The target is a nitroreductase domain-containing protein from Bacillales.

Target sequence: MWKWDYKVGFENMFIDYHLSTINAPEYTSTQVYQHRERTLERTSGLVTKDLSFSLHDPDNFEKTLLDRRTWVTSFPQGRILDEQLIAHFAQIAFIGGEGERRTYPSGGAQYYVNIHFLFNENIVSPDLVHEGNICEVDADHNQLVFKDHIPWSTIQKSFIQEYLGATAQCAIVLSVPLSSISKKYTDISYKLVQQEAGHIGQNIQLVSTHLELKSVPLGGFYDMELSHLIGGRETVLYTFLIG

Starting nanobody, numbered sequentially along the chain: QVQLQESGGGLVQAGGSLTLSCAVSGLTDSSYVAGWFRQAPGKEREFVAAIRVIFGVTYYTDSVKGRFTISRDNAKNTVFLQMNSLKPEDTAVYYCAADRGGLGILALKRQKDVYWGQGTQVTVSS

Predicted starting complex, target first:
């Protein structure tokens, strides 16, 4: 039920909605519950046409799409993240080859969503985390900006599903400074940033599959804890673990 | 307006102890890293210790590990540096520092966009 007297100016309605979805260690919002199985019954008598799938030899792109999976158990030992693998990952998932275009669309080409890597220093190549284990993707300058060093044992407390965090090589955190988007756009901007995060998220899973890594979008995380890990000035939209 | 107010400096004999305090005001969130730098005469300001206030994660330069302990009191927005087993080489002006939020320990260590206190003198006599 909408508030009878919501904030004047309309620009803050999405903030109230977003705050209703966050989680903290002391409580869990209604958004953190087991996904209810959906049953859809169709009206009989509908005209249908079968979409046959031909079993031709799929190419690498087709294989990547068909093989993409959300990983739901502890991550197995596999490819170790190092500087080269992360550079490859970031180039094709987030940055692209040249210019101002990225490998995912953004409404109005604004690229509101910021992307952080949080590396598990106990698993990844030491060279990757020599300067620190928390960095932001700077797509405009084709670089990683290392910001902080926080032990993984502290980082993983932000994940409700602890077993996934224990074996993950990194987390990828998608965030936005909500105050900046509310000054320029309306509630439609909130929609656009959520869509942008979804585009990035699909790229994360496809690129992970392509590079023989495992990925999972986190269904449950502590929003404010993750925000603090990346500096405390941004709202977390979406988070992935990579194994 | 961000303000950092140090206290607790002074003169102490080698082997003695001091506690420095830094009251932090004007920062709008608790995500900052705060800590201490020191500057001896004729030397560059060097990092000593820091704490990620909300998580309690601590960082120390090698020369003070095991002798200095950084802590915080979040209710009072105060950061403390307990200095034990002091040596004449620890003589310096000690500056409280905090990052501008969201910049992290690496920016603090490189003194990029850092808020500074006025400094407090610590003198360790031989």
């Amino acid at each position: 039920m909408w508030k009878w007297d919501y904030k004047v100016g309309f620009e803050n309605m999405f903030i109230d909605y977003h705050l209703s979805t966050i989680n903290a260690p002391e409580y869990t919002s209604t958004q953190v519950y087991q996904h209810r199985e959906r049953t859809l019954e169709r009206t009989s008598g509908l005209v249908t046409k079968d979409l046959s799938f031909s079993l031709h030899d799929p190419d690498n792109f087709e294989k990547t799409l068909l093989d993409r999976r959300t990983w739901v158990t502890s991550f197995p030992q596999g490819r170790i993240l190092d500087e080269q693998l992360i550079a490859h990952f970031a180039q094709i998932a987030f940055i692209g080859g040249e210019g101002e275009r990225r490998t995912y669309p953004s409404g109005g080409a604004q690229y509101y969503v910021n992307i952080h890597f949080l590396f598990n220093e106990n698993i990844v190549s030491p060279d990757l985390v020599h300067e620190g284990n928390i960095c932001e993707v700077d797509a405009d300058h084709n670089q990683l900006v290392f910001k902080d060093h926080i032990p993984w044992s502290t980082i993983q407390k932000s994940f409700i599903q602890e077993y996934l965090g224990a074996t993950a090589q990194c987390a990828i955190v998608l965030s936005v400074p909500l105050s900046s988007i509310s000054k320029k756009y309306t509630d439609i901007s909130y929609k656009l940033v959520q869509q942008e995060a979804g585009h990035i998220g699909q790229n994360i899973q496809l690129v992970s599959t392509h590079l023989e890594l495992k990925s999972v979008p986190l269904g449950g995380f502590y929003d404010m804890e993750l925000s603090h890990l990346i500096g405390g000035r941004e709202t977390v939209l979406y988070t992935f673990l990579i194994g | 307006q961000v303000q950092l107010q140090e206290s607790g400096g002074g003169l102490v004999q080698a082997g003695g102890s001091l506690t420095l305090s830094c009251a932090v005001s004007g920062l709008t969130d608790s995500s900052y890293v705060a800590g201490w730098f020191r500057q001896a005469p004729g030397k560059e300001r060097e990092f000593v210790a820091a704490i990620r206030v909300i998580f309690g994660v601590t960082y120390y330069t090698d020369s003070v590990k095991g002798r200095f302990t950084i802590s915080r009191d979040n209710a009072k927005n105060t950061v403390f540096l307990q200095m034990n087993s002091l040596k004449p080489e620890d003589t310096a002006v000690y500056y409280c520092a905090a990052d501008r939020g969201g910049l992290g320990i690496l920016a603090l260590k490189r003194q990029k966009d850092v808020y500074w206190g006025q400094g407090t003198q610590v003198t360790v006599s031989s």

All structures and effects on binding described here are computed, reflecting a model's judgment of each interface rather than any measurement.

## Round 1: R52L

R52L, in CDR2, is predicted to bind much worse than the starting design. In the parent, Arg52 forms a salt bridge with the target's Asp148. Leucine has no charge or hydrogen-bonding group to offer that carboxylate, and the variant finds no reliable pose. Losing a polar partner for Asp148 is a plausible cause, and Arg52 stays.

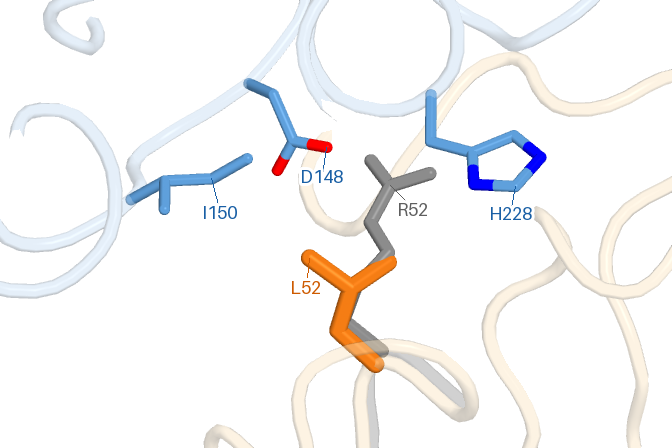
R52L beside target residues Asp148, Ile150 and His228, with the old side chain in gray, the new one in orange and the target in blue. Only one of the repeated predictions is pictured each time, with dashes for its possible hydrogen bonds; only those that persist from model to model count as bonds in the text.

## Round 2: L106V

With L106V in CDR3, the nanobody is predicted to bind better. Leu106 rests against the target's Glu131, Phe146 and Lys147 and makes a backbone-to-backbone hydrogen bond with Lys147. Valine keeps everything except the contact with Glu131. Its shorter, beta-branched side chain favors an extended backbone, which may suit pairing with this target strand. The variant becomes the parent.

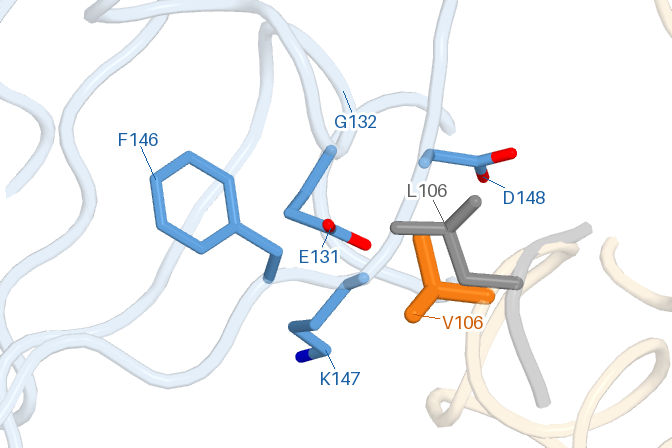
L106V with the target's Glu131, Phe146, Lys147 and Asp148.

## Round 3: G102A + L103F

G102A + L103F changes two CDR3 neighbors, and the result is predicted to bind worse. Gly102 only grazes the target around Lys147 and Gly231, whereas Ala102 makes a backbone hydrogen bond to Lys147. Position 103 remains marginal as phenylalanine. The binder's Ile105 and Val106 also gain packing against the target's His149 and Asp148, respectively. These added contacts do not explain the decline, and neither mutation is kept.

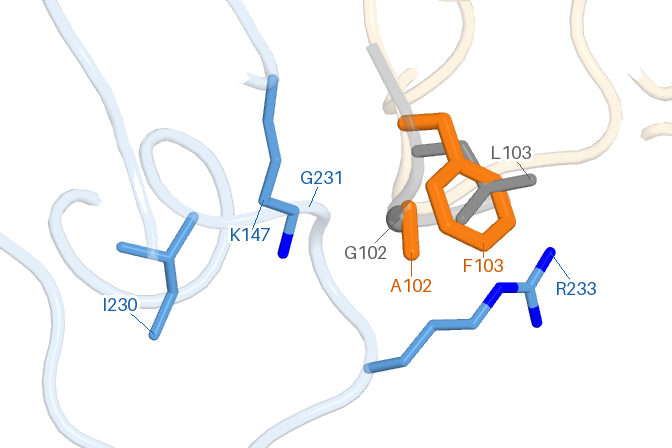
G102A + L103F near target residues Lys147, Ile230, Gly231 and Arg233.

## Round 4: F55Y + G104L

Next is F55Y + G104L, which is predicted to bind far worse. Phe55 in CDR2 nestles among the target's Ile150, Thr154, His228 and Leu229, while Gly104 in CDR3 just brushes Lys147 and Asp148. The variant cannot be placed with confidence. Tyrosine might push a hydroxyl into a largely nonpolar patch, or leucine might crowd a loop that needs glycine's flexibility. The parent stands.

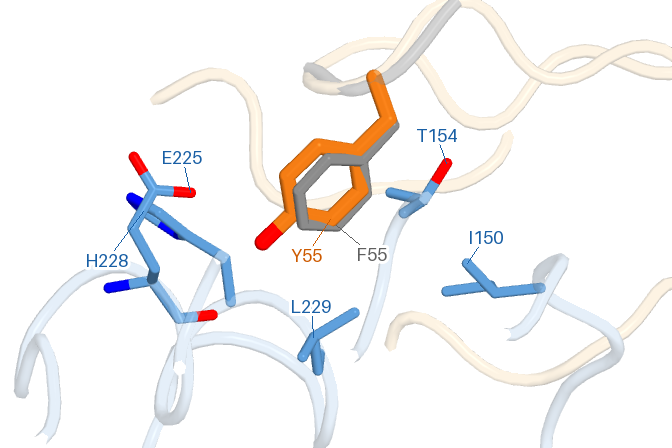
F55Y laid onto the parent's pose, among the target's Ile150, Thr154, His228 and Leu229.

## Round 5: D29F

D29F, in CDR1, gives a design predicted to bind worse. Neither aspartate nor phenylalanine holds a steady contact with the target here, so the contacts offer no explanation. Trading a charge for an exposed aromatic ring could affect the loop's shape, but that is conjecture. Asp29 remains.

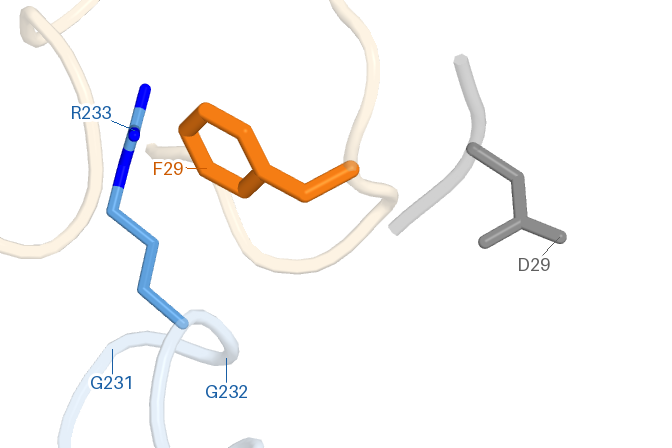
D29F near the target's Gly231, Gly232 and Arg233, with the parent laid onto the new pose.

## Round 6: S31D + L103N

The pair S31D + L103N is predicted to bind worse than the parent. Ser31 in CDR1 hydrogen-bonds to the target's His228, a residue that Asp31 hardly reaches. Asn103, like the leucine it replaces, only skims the target's Lys147, and the binder's Val106 adds packing on Asp148. The lost hydrogen bond is the likeliest cost, though the two mutations cannot be separated. Both are dropped.

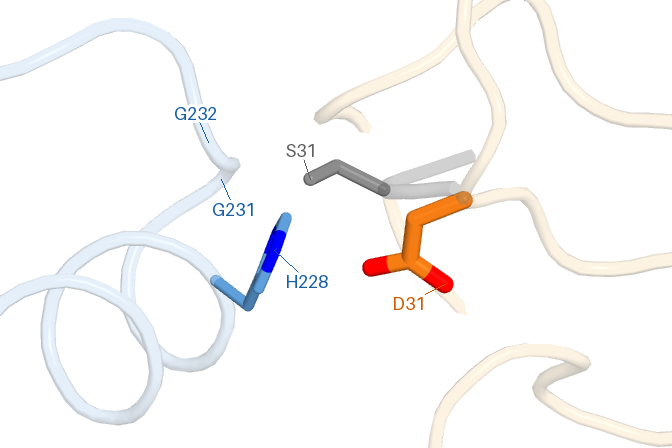
S31D next to target residues His228, Gly231 and Gly232.

## Round 7: F55Y + V106K

For F55Y + V106K, the prediction is much worse binding. Both positions carry nonpolar packing in the parent: Phe55 in the patch around the target's Ile150 and Leu229, and Val106 against its Phe146 and Lys147. No dependable pose emerges after the change. Lys106 would bring a positive charge close to Lys147, but tyrosine at 55 was also present in round 4, so either could be responsible. The parent is unchanged.

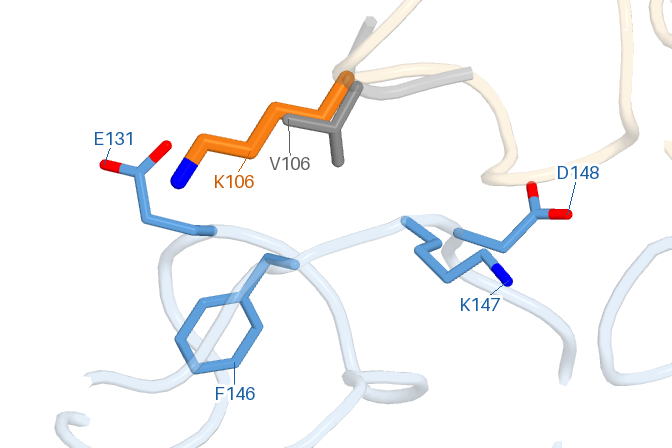
V106K laid onto the parent's pose, beside the target's Glu131, Phe146, Lys147 and Asp148.

## Round 8: I54Q + Y59N

I54Q + Y59N, both in CDR2, is predicted to bind far worse. Ile54 leans on the target's His228, while Tyr59 lies against His149 and hydrogen-bonds to its backbone. The variant has no convincing pose. Both amides offer less nonpolar surface, and asparagine is probably too short to reproduce the tyrosine's contacts. Neither is carried forward.

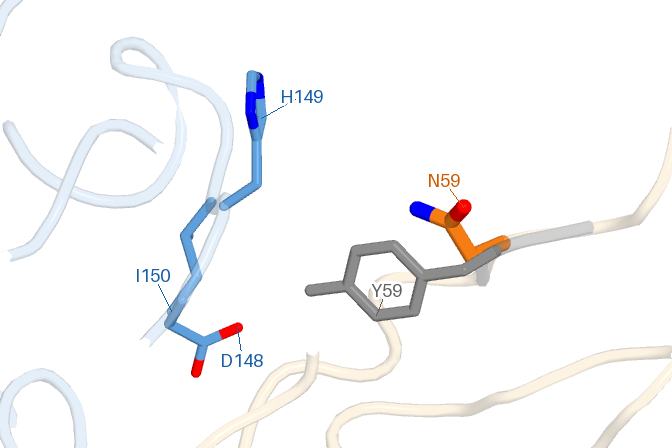
Y59N with target residues Asp148, His149 and Ile150.

## Round 9: I54F + L103K

Combining I54F + L103K yields a nanobody predicted to bind better. Where Ile54 packs only against the target's His228, Phe54 covers Glu225 as well, its broad ring spanning neighboring turns of a helix. Lys103 has the same faint contact with the target's Lys147 that leucine had. The wider packing at 54 is an appealing explanation, although removing an exposed leucine may also help. Both mutations enter the parent.

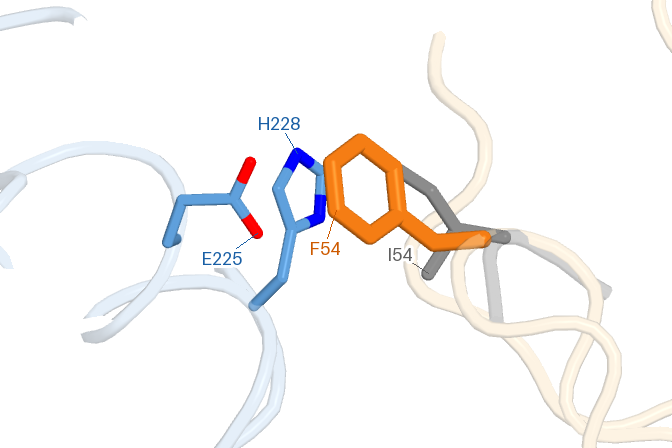
I54F beside the target's Glu225 and His228.

## Round 10: D29F

On the updated parent, D29F is predicted to bind much worse. Once again, position 29 has no lasting target contact as either residue. The contacts leave the size of the drop unexplained, but phenylalanine alone has now been unfavorable in two backgrounds. The parent keeps Asp29.

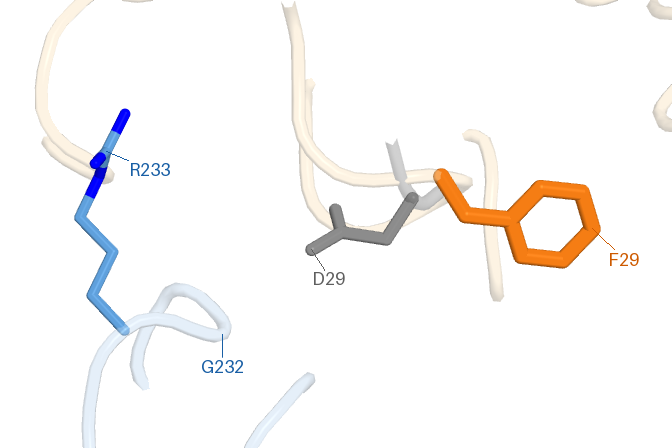
D29F near target residues Gly232 and Arg233.

## Round 11: D29F + S31N

D29F + S31N alters two CDR1 positions and is predicted to bind far worse. This time Phe29 packs on the target's Arg233. Asn31 retains serine's hydrogen bond to the target's His228, packs against that residue and adds hydrogen bonds to the backbones of His228 and Gly231. Meanwhile, the binder's Arg52 loses its packing on Asp148.

Since D29F alone caused a large drop on this parent, Asn31 need not be harmful, but its extra contacts do not rescue the design. The pair is set aside.

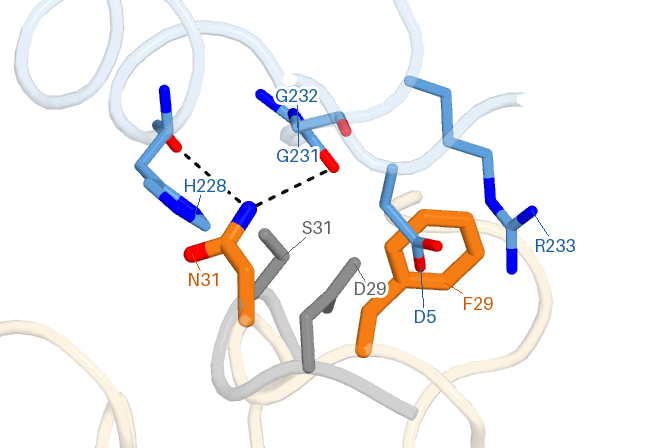
D29F + S31N with the target's His228, Gly231, Gly232 and Arg233.

## Round 12: R52L + G101I

With R52L + G101I, predicted binding is much worse. In this parent, Arg52 packs against and forms a salt bridge with the target's Asp148, and also hydrogen-bonds to the backbone of His228. Leu52 exchanges all of that for packing on Ile150. In CDR3, Ile101 packs on the target's Arg233 and makes a backbone hydrogen bond to it, where glycine had only a glancing contact. As in round 1, a purely nonpolar residue at 52 seems a poor match, and both mutations are discarded.

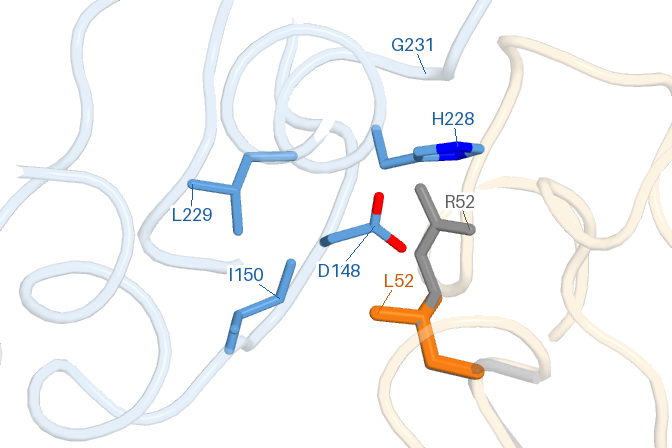
R52L among target residues Asp148, Ile150, His228 and Leu229.

## Round 13: S31T + K103W

The variant carrying S31T + K103W is predicted to bind worse. Thr31 packs against the target's His228 and Gly232 but loses serine's hydrogen bond to His228, perhaps because the added methyl group reorients the hydroxyl. For all its bulk, Trp103 merely brushes the target's Val145 and Lys147. The binder's Ile105 gains packing on His149. The missing hydrogen bond echoes round 6, though here too position 103 changes alongside it. The parent is retained.

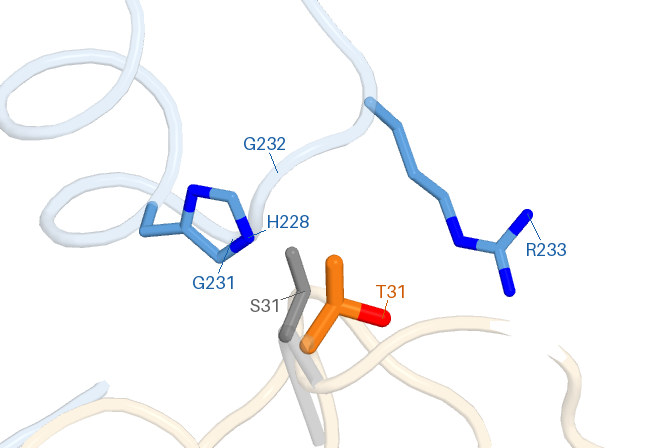
S31T beside the target's His228, Gly231, Gly232 and Arg233.

## Round 14: F55M + I105K

F55M + I105K is predicted to bind far worse. Phe55 occupies the patch around the target's Ile150 and Leu229, while Ile105 in CDR3 packs on Asp148 and hydrogen-bonds through its backbone to both Lys147 and Asp148. The variant does not settle into a trustworthy pose. Flexible methionine may fill the patch less well than a rigid ring, and lysine may disturb the strand pairing despite its charge complementing Asp148. Neither is kept.

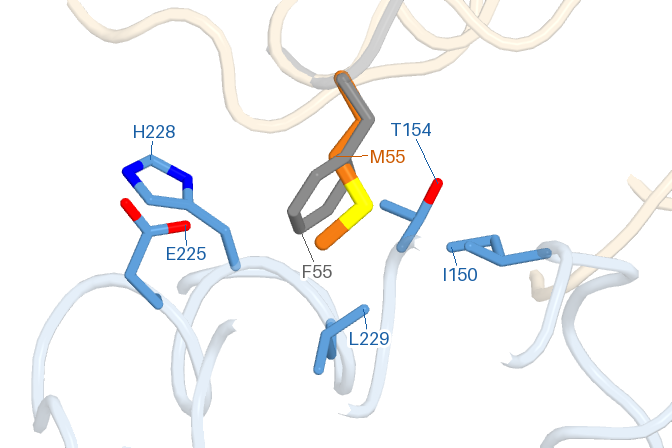
F55M laid onto the parent's pose, with target residues Ile150, Thr154, His228 and Leu229.

## Round 15: R52H + K112L

R52H + K112L produces a design predicted to bind better. His52 gives up arginine's salt bridge, packing and hydrogen bond, and only lightly touches the target's Asp148, Ile150 and His228. Position 112, in CDR3, has no steady target contact before or after. The gains appear in CDR1, where Asp29 now forms a salt bridge with the target's Arg233 and Ser31 packs on His228.

The salt bridge at 52 is therefore dispensable in this background. Histidine may allow a small shift in the fit while remaining polar, unlike leucine, but an indirect effect of Leu112 is also possible. This variant is the new parent.

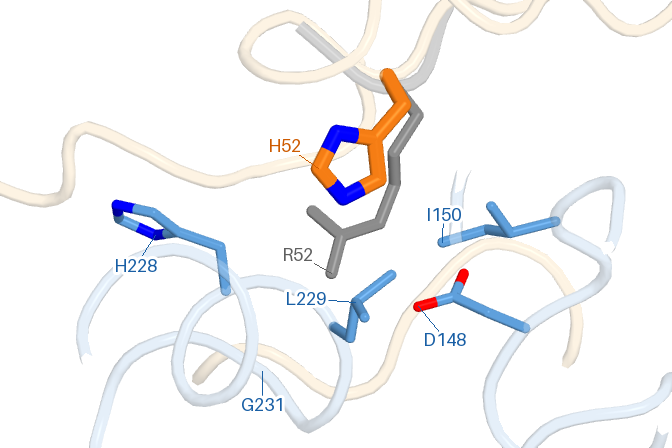
R52H near the target's Asp148, Ile150, His228 and Leu229.

## Round 16: Y59H + K103S

Y59H + K103S is predicted to bind about as well as the parent. His59 reproduces both the packing on the target's His149 and the hydrogen bond to its backbone, suggesting that another ring with a hydrogen-bonding group can stand in for tyrosine. Ser103 stays at the fringe of the target's Lys147. The binder's His52 picks up a hydrogen bond to Asp148 and packing on Ile150, with no net benefit, so the parent stays.

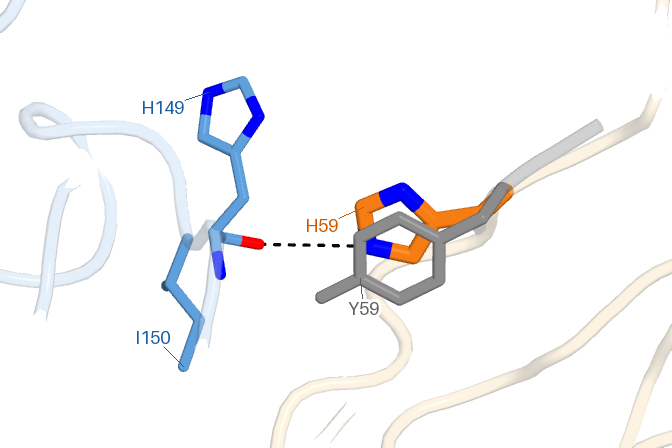
Y59H with target residues His149 and Ile150.

## The resulting design

The best design comes from round 15 and carries R52H + I54F + L103K + L106V + K112L. It is predicted to bind far better than the starting nanobody, with moderate confidence in the modelled interface.

Final sequence: QVQLQESGGGLVQAGGSLTLSCAVSGLTDSSYVAGWFRQAPGKEREFVAAIHVFFGVTYYTDSVKGRFTISRDNAKNTVFLQMNSLKPEDTAVYYCAADRGGKGIVALKRQLDVYWGQGTQVTVSS

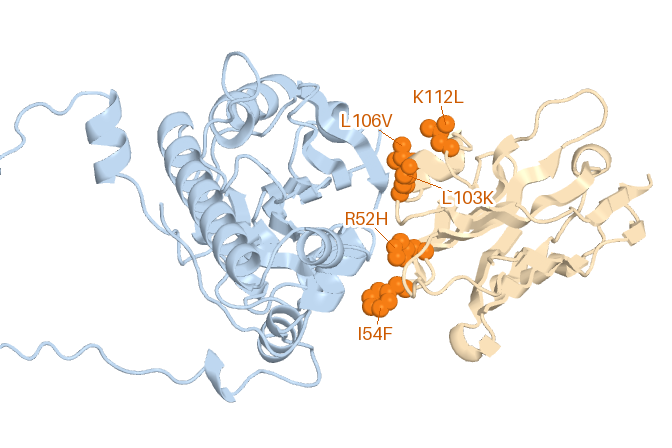
The final complex, with the target in pale blue, the nanobody in pale orange and side chains that differ from the start as orange spheres.

## What the target wants

In CDR2, the predictions favor aromatic packing: Phe54 over the target's Glu225 and His228, and Phe55 among Ile150, Thr154, His228 and Leu229. Every variant replacing Phe55 fares much worse, though each has a second mutation. Val57 adds nonpolar contact with the target's Pro151, and position 59 suits a hydrogen-bonding ring, tyrosine or histidine, at His149. Position 52 appears to need polar character more than a salt bridge, with leucine the residue to avoid.

In CDR3, the favored designs use nonpolar Ile105 and compact Val106 to grip the target's strand from Phe146 to Asp148 through backbone hydrogen bonds and packing. They also have a backbone hydrogen bond from Gly101 to the target's Arg233 and a salt bridge from Arg110 to Glu131. Variants with lysine at 105 or 106, or larger residues at Gly101, Gly102 or Gly104, score poorly, though none of these is tested alone. Position 103 stays peripheral, and added bulk there shows no benefit.

In CDR1, the predictions favor Ser31 hydrogen-bonded to the target's His228, and Asp29, which ultimately pairs with Arg233. Phenylalanine at 29 is consistently disfavored, even when it adds a contact.